# Side-chain swaps in a minibinder against a VapC family toxin

The target is a VapC family toxin from a type II toxin-antitoxin system of Nguyenibacter vanlangensis. Its binding site is a mostly helical surface, rich in valine, leucine and proline, with a few charged and polar residues among them. A 76-residue minibinder covers this site with its first two helices.

Target sequence: MYFDSQALTALLSDEALARKLAPAIQADWKRMTTPLAVVETVLALGKPHEPGKTHAETQDAVASFLDAHDIELRDMPPGSKLVPLAGEAAGNIAAPDVVHCLNAACAAYYEMEMFRIDDALAALPGLPGLQSRDTTGDVDSEI

Starting binder sequence: MSDDDEEEILRQIRELRERELRRAGEYAEDADDDAIEWFIDQLEQVFSPFFDEEFLRSFRREARRYILRWRRRRRR

The two are predicted to dock like this:
Amino acid sequence: MYFDSQALTALLSDEALARKLAPAIQADWKRMTTPLAVVETVLALGKPHEPGKTHAETQDAVASFLDAHDIELRDMPPGSKLVPLAGEAAGNIAAPDVVHCLNAACAAYYEMEMFRIDDALAALPGLPGLQSRDTTGDVDSEI
Amino acid sequence: MSDDDEEEILRQIRELRERELRRAGEYAEDADDDAIEWFIDQLEQVFSPFFDEEFLRSFRREARRYILRWRRRRRR
């Protein structure tokens, strides 16, 4: 799984969401991100002069999150691979921006699927905490 | 898939570089020297696939110059 800045921002800004999705985060033994996603996450979450949310504190929170979930920080791929892959991603996205296209290109280069919050939520059982259901992700038929 | 699509991506990467340089100043507002150097190192890694070493050194100099301007205003 590749974790982009959208995924990291959501998981770091909402502790209850991160706790709920922890099984989905850890479902694949290969977990990674890149400097692009880390930088964008720090900039998205950091709030100057707000205790606990400064850019420096957010930097530490991101590093701690990656360590806690064994998410590997890998290098940016070569530009000769990234540019064509980002162009392909732009054709597949309804309203592309270059950051999203570059994240998708990184995931494609490393042969990783992107971790999507919405897909992970849709895969959750409908009634968390009930003991009766340990089946293959069927949440809509039975309780 | 086309040369035009790749040229557009490269153009957007150049615009992204300018945006991230300005955002480095905002980061400098509440970060210590070690955190600032780490952030500049990460930005350099982000752009290293697309630019040569000479261009990246110019980027680092501009980012540091911007940070030093912020600090002079806050100290004096």

All structures and binding outcomes here are computed predictions, not measurements. Each mutant is built on and compared with the parent, the best design up to that point.

## Y27W

Binder Tyr27, in helix 1, rests against target Val42, Leu43 and His55 and hydrogen-bonds to Gln59. The binder carrying Y27W is predicted to roughly match the parent, which is retained. Tryptophan keeps the packing, reaches target Gly46 and bonds to His55 through its backbone, but gives up the Gln59 bond. These gains and losses may cancel.

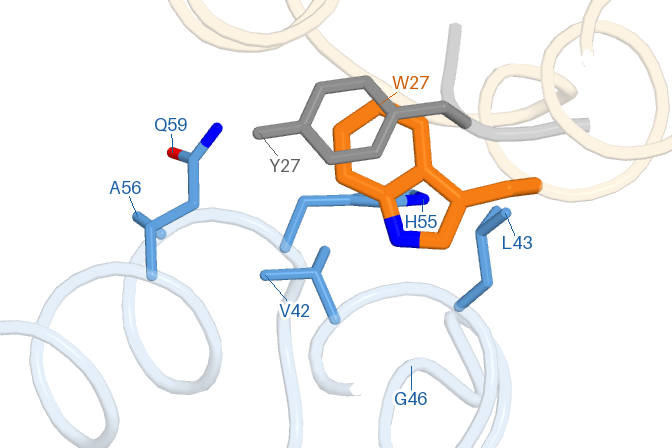
Y27W beside target Val42, Leu43, Gly46, His55 and Gln59, with the old side chain gray, the new one orange and target residues blue. Throughout, dashed lines are the polar contacts of just the one model drawn; only those that persist from model to model count as bonds in the text.

## E26Q+Q45A

Binder Glu26 in helix 1 only grazes target His55, while Gln45 in helix 2 lies against target Pro35. After E26Q+Q45A, the binder is predicted to bind tighter and becomes the parent. Gln26 has no stable contact, and Ala45 still meets Pro35. Target His55 gains hydrogen bonds with binder Tyr27 and packing from Ala31, while target Pro48 loses contacts. A better fit around His55 may explain the gain, though neither swap can be credited alone.

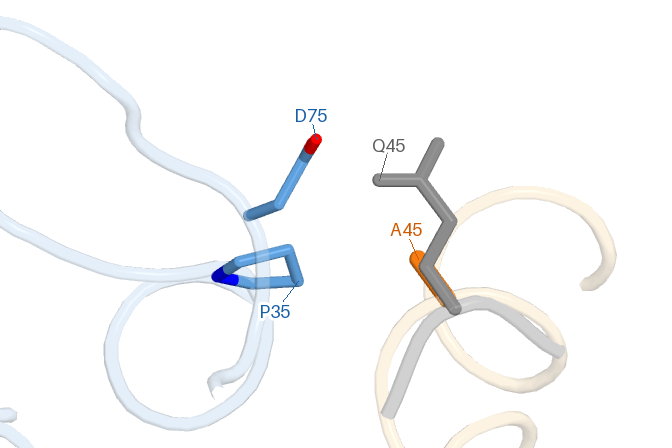
Q45A with target Pro35 and Asp75.

## Q12T+Y27D

In binder helix 1, Gln12 touches target Val98, and Tyr27 contacts target Val42, Leu43, His55 and Gln59. With Q12T+Y27D, predicted binding is far down against the parent, and no reliable bound structure emerges. A plausible cause is the replacement of an aromatic ring by a short, charged side chain beside nonpolar residues, although Thr12 may contribute.

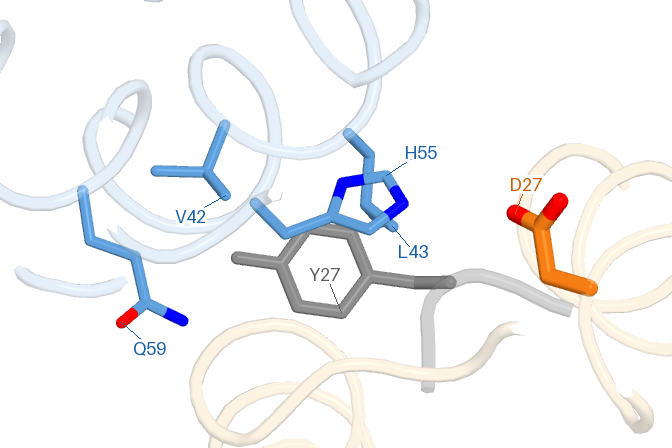
Y27D overlaid on the parent's pose, with target Val42, Leu43, His55 and Gln59.

## Q12F+I13T

Binder Gln12 and Ile13, neighbors in helix 1, meet target Val98 and Leu102, respectively. The Q12F+I13T mutant is expected to lose much of its affinity, and its placement on the target is uncertain. Threonine may cover Leu102 less well than the larger, nonpolar isoleucine, or phenylalanine may crowd Val98.

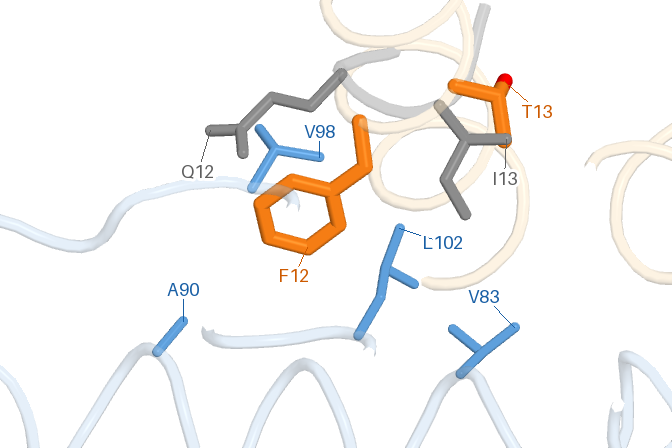
Q12F+I13T with target Val83, Ala90, Val98 and Leu102.

## Y27F+F39L

Binder Tyr27 combines ring packing with hydrogen bonds to target His55 and Gln59, and Phe39 in helix 2 covers target Val39, Val42 and Leu43. The binder carrying Y27F+F39L is modelled as binding about as well as the parent and is not adopted. Phe27 preserves the packing and its own backbone bond to His55, while Leu39 touches only Leu43. This suggests that the ring at position 27 matters more than its hydroxyl.

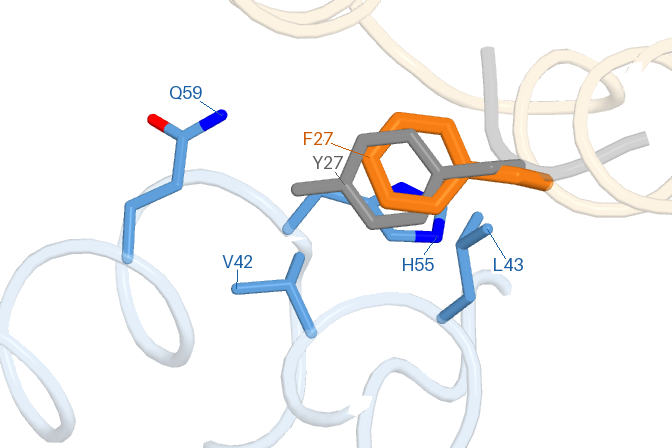
Y27F with target Val42, Leu43, His55 and Gln59.

## F50W

Binder Phe50, in helix 2, sits against target Gly79, Leu82 and Val83. After F50W, the binder is predicted to bind far more loosely. Trp50 keeps those partners and adds target Leu102, so the contacts alone do not explain the drop. The larger ring may strain the fit in a space suited to phenylalanine.

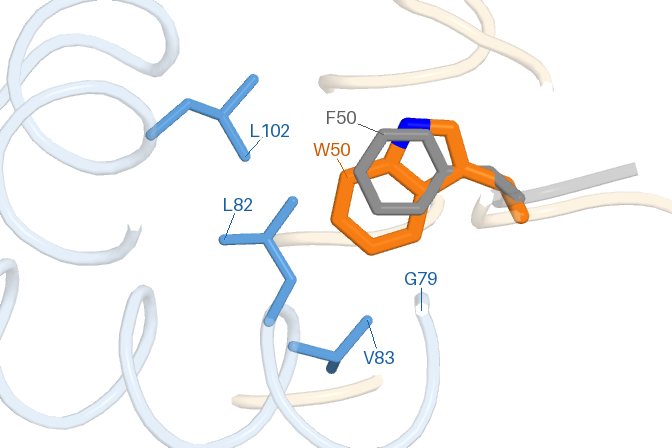
F50W with target Gly79, Leu82, Val83 and Leu102.

## E20L+Y27W

In binder helix 1, Glu20 lies near the like charge of target Glu40, and Tyr27 occupies the target patch around Leu43 and His55. With E20L+Y27W, computed binding is essentially flat, and the parent stays. Leu20 removes the charge opposition and touches target Val39, and Trp27 extends to target Gly46. Hydrogen bonds from the tyrosine side chain and from binder Asp30 to target His55 disappear, perhaps offsetting the added packing.

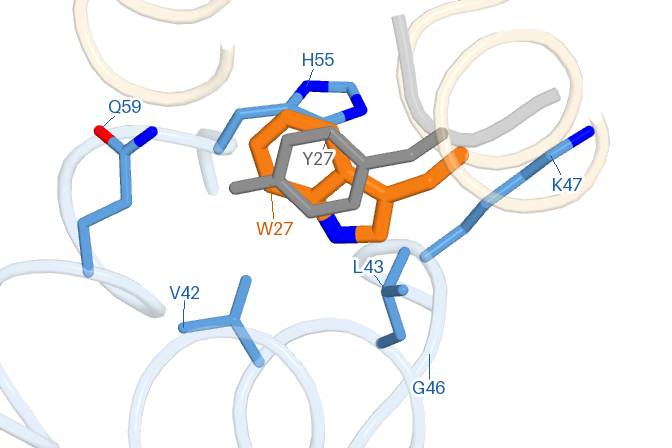
Y27W with target Val42, Leu43, Gly46, Lys47, His55 and Gln59.

## F39M

Binder Phe39 lies across target Val39, Val42 and Leu43. The F39M mutant is expected to gain affinity and becomes the parent. Met39 contacts only Leu43, as leucine does in the earlier mutant, so the contacts do not account for the gain. Its flexible, unbranched chain may let the surrounding helices settle together more easily.

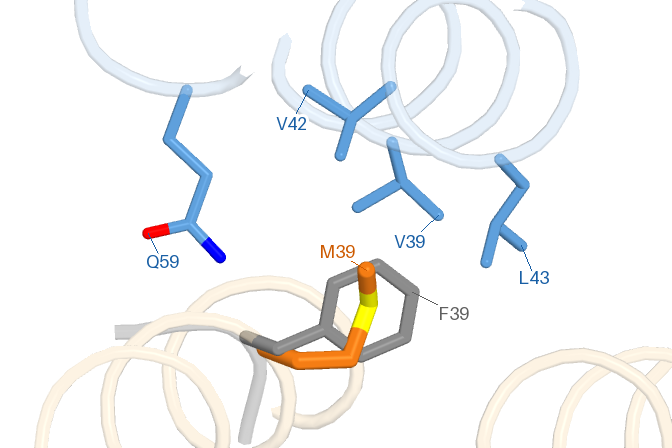
F39M with target Val39, Val42, Leu43 and Gln59.

## Q12A+A35I+V46H

Binder Gln12 touches target Val98. In helix 2, the Ala35 backbone hydrogen-bonds to target Gln59, and Val46 rests on target Pro35 and Leu36. The binder carrying Q12A+A35I+V46H is predicted to underperform the parent by a wide margin, and it cannot be placed reliably. Polar histidine may suit the nonpolar patch poorly, or isoleucine may be too bulky at position 35, but the effects are not separated.

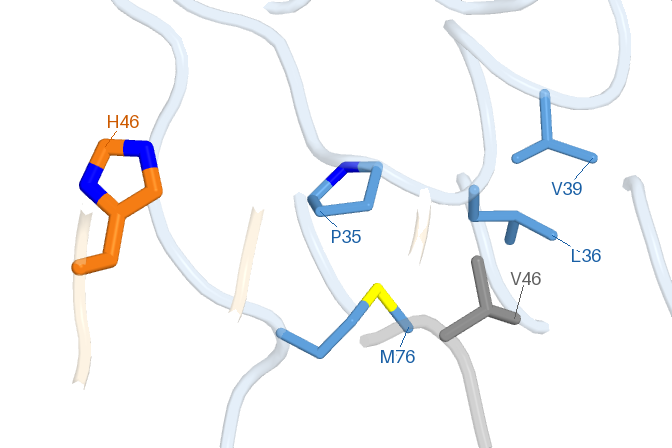
V46H overlaid on the parent's pose, with target Pro35, Leu36, Val39 and Met76.

## R19M+A24G

In binder helix 1, Arg19 forms a salt bridge with target Asp97, and Ala24 brushes target Leu43. After R19M+A24G, the binder is predicted to bind much more loosely, with no well-defined complex. Methionine cannot keep the salt bridge, and glycine tends to destabilize helices, so either swap could be responsible.

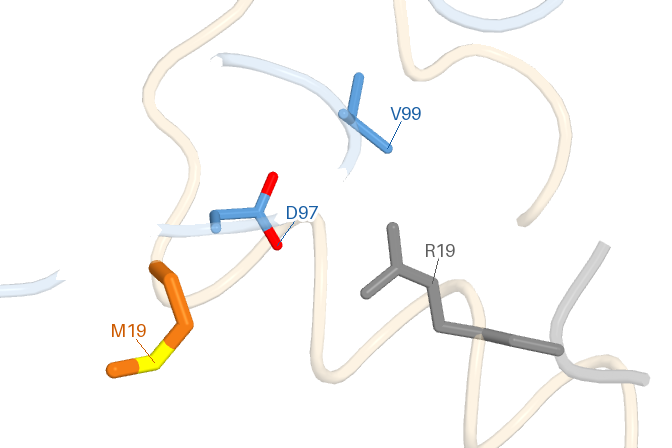
R19M overlaid on the parent's pose, with target Asp97 and Val99.

## Q42M

Binder Gln42, in helix 2, contacts target Val39. Q42M leaves predicted binding about level with the parent, which is kept. Met42 spreads over target Pro35, Val38 and Val39. Its nonpolar chain suits these residues, but the broader contact appears insufficient on its own.

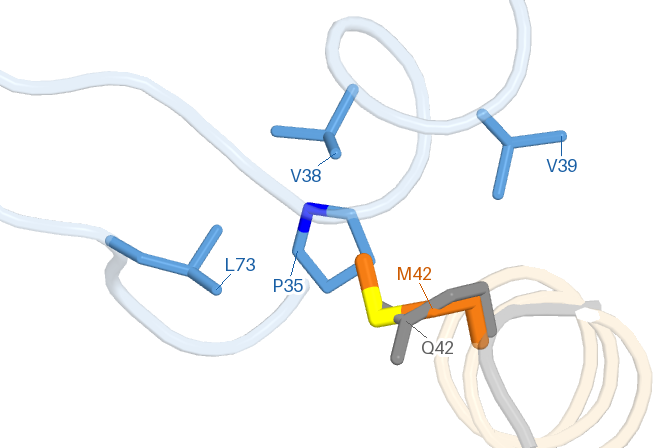
Q42M with target Pro35, Val38, Val39 and Leu73.

## I9M+Y27W+Q42M

Binder Ile9, in helix 1, touches target Val83, Ala86 and Gly87. Binder Tyr27 contacts target Val42, Leu43, Gly46, His55 and Gln59, and binder Gln42 meets target Val39. The I9M+Y27W+Q42M mutant is expected to gain affinity, and all three swaps carry forward.

Met9 keeps Val83 and Ala86, Trp27 keeps Val42, Leu43 and His55, and Met42 adds target Pro35 and Val38. A salt bridge between binder Asp30 and target Lys47 is lost. Since Y27W and Q42M are each neutral on earlier parents, the gain may come from Met9 or from the swaps acting together.

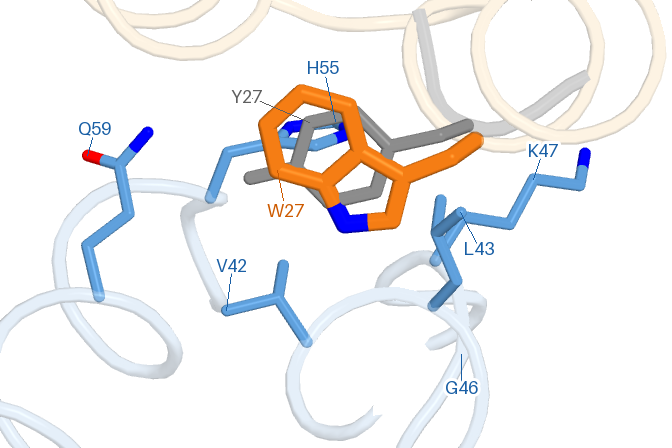
Y27W with target Val42, Leu43, Gly46, Lys47, His55 and Gln59.

## M1Y

Met1, in the binder's N-terminal loop, lies on target Pro84 and Gly87. The binder carrying M1Y is predicted to underperform the parent. Tyr1 makes no lasting contact with the target, which suggests that a rigid ring cannot settle where the flexible methionine does.

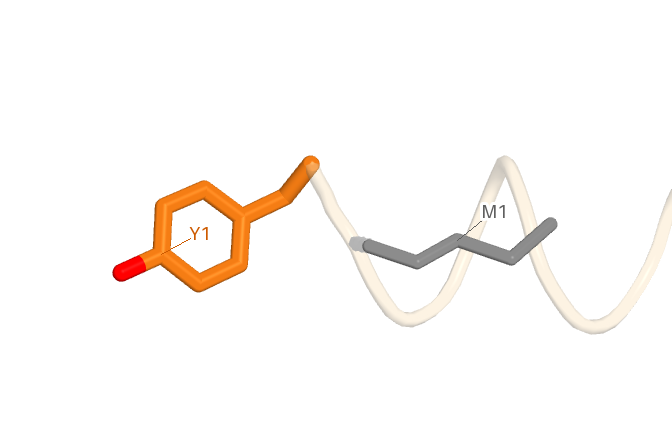
M1Y, with the parent overlaid on the mutant's pose and no target residue close enough to draw.

## L16I+A24S+M39F

Binder Leu16, in helix 1, contacts target Val98 and Val99, Ala24 lightly touches target Leu43, and Met39 now meets target Val39 and Leu43. After L16I+A24S+M39F, the binder is predicted to bind far more loosely, and its bound position is unresolved. M39F undoes an earlier favorable swap, while isoleucine and serine suit helices less well than leucine and alanine. Any of these could contribute.

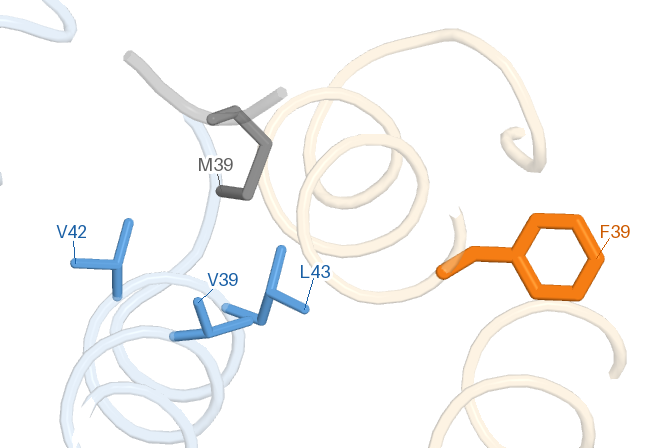
M39F overlaid on the parent's pose, with target Val39, Val42 and Leu43.

## L10M+A35Q+W38R

Binder Leu10, in helix 1, touches target Val83. In helix 2, Ala35 meets target His55, and Trp38 covers target Val38, Val42 and Gln59. With L10M+A35Q+W38R, computed binding is sharply down, and there is no dependable structure of the complex. Trading a broad aromatic surface for a charge beside valines is a plausible cause, though the other swaps may share in the loss.

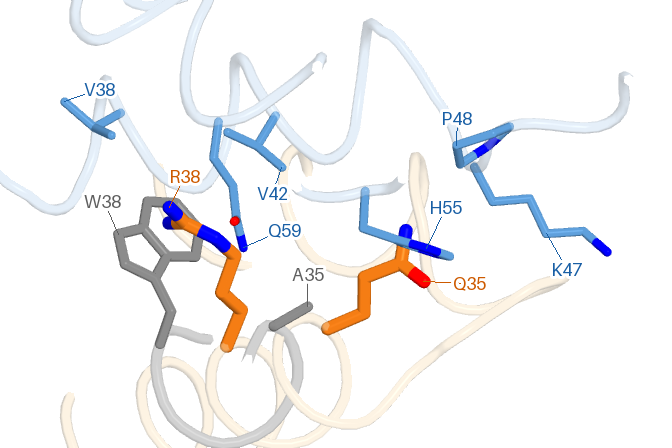
A35Q+W38R overlaid on the parent's pose, with target Val38, Val42, His55 and Gln59.

## Q12A+S58A

Binder Gln12 rests on target Val98, whereas Ser58 in helix 3 has no consistent target contact. The Q12A+S58A mutant is expected to keep about the affinity of the parent, which stays. Ala12 still touches Val98, so a long side chain seems unnecessary here. This points to A35I or V46H as the likelier source of the loss in Q12A+A35I+V46H.

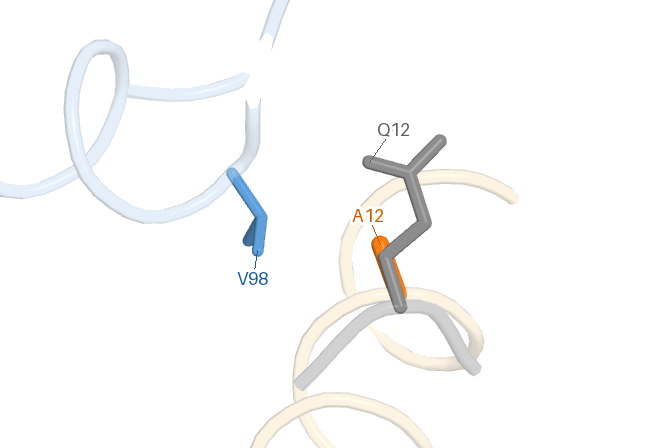
Q12A with target Val98.

## I9M+E26Q+Y27W+F39M+Q42M+Q45A

The best design carries these six swaps. It is predicted to bind far better than the starting binder, and its interface is modelled with confidence.

Final binder sequence: MSDDDEEEMLRQIRELRERELRRAGQWAEDADDDAIEWMIDMLEAVFSPFFDEEFLRSFRREARRYILRWRRRRRR

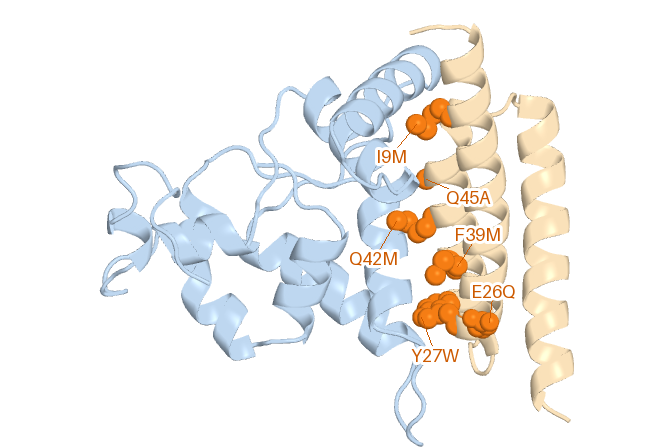
The final complex, with the target pale blue, the binder pale orange and side chains that differ from the start as orange spheres.

## What the target wants from a binder

The predictions favor a broad nonpolar face across two binder helices. In helix 1, Met9 and Leu10 cover target Val83, Ile13 meets target Leu102, and Leu16 lies on target Val98 and Val99. Position 27 favors an aromatic ring against target Val42, Leu43 and His55, with tyrosine, phenylalanine and tryptophan all tolerated. Binder Arg19 and Arg23 supply opposite charges for target Asp97 and Glu40.

In helix 2, binder Trp38, Met39, Met42 and Val46 cover the target helix from Pro35 to Leu43, while Pro49 and Phe50 meet the target stretch from Met76 to Val83. Fit appears to matter more than size: methionine is favored over phenylalanine at binder position 39 and over tyrosine at the N-terminus, and phenylalanine is strongly favored over tryptophan at 50. Alanine seems sufficient at 12 and 45.

The predictions also caution against charge at binder positions 27 and 38, polar residues at 13 and 46, bulk at 35, loss of Arg19, and weaker helix formers at 16 and 24. These warnings are less certain, because each comes from mutants with several swaps.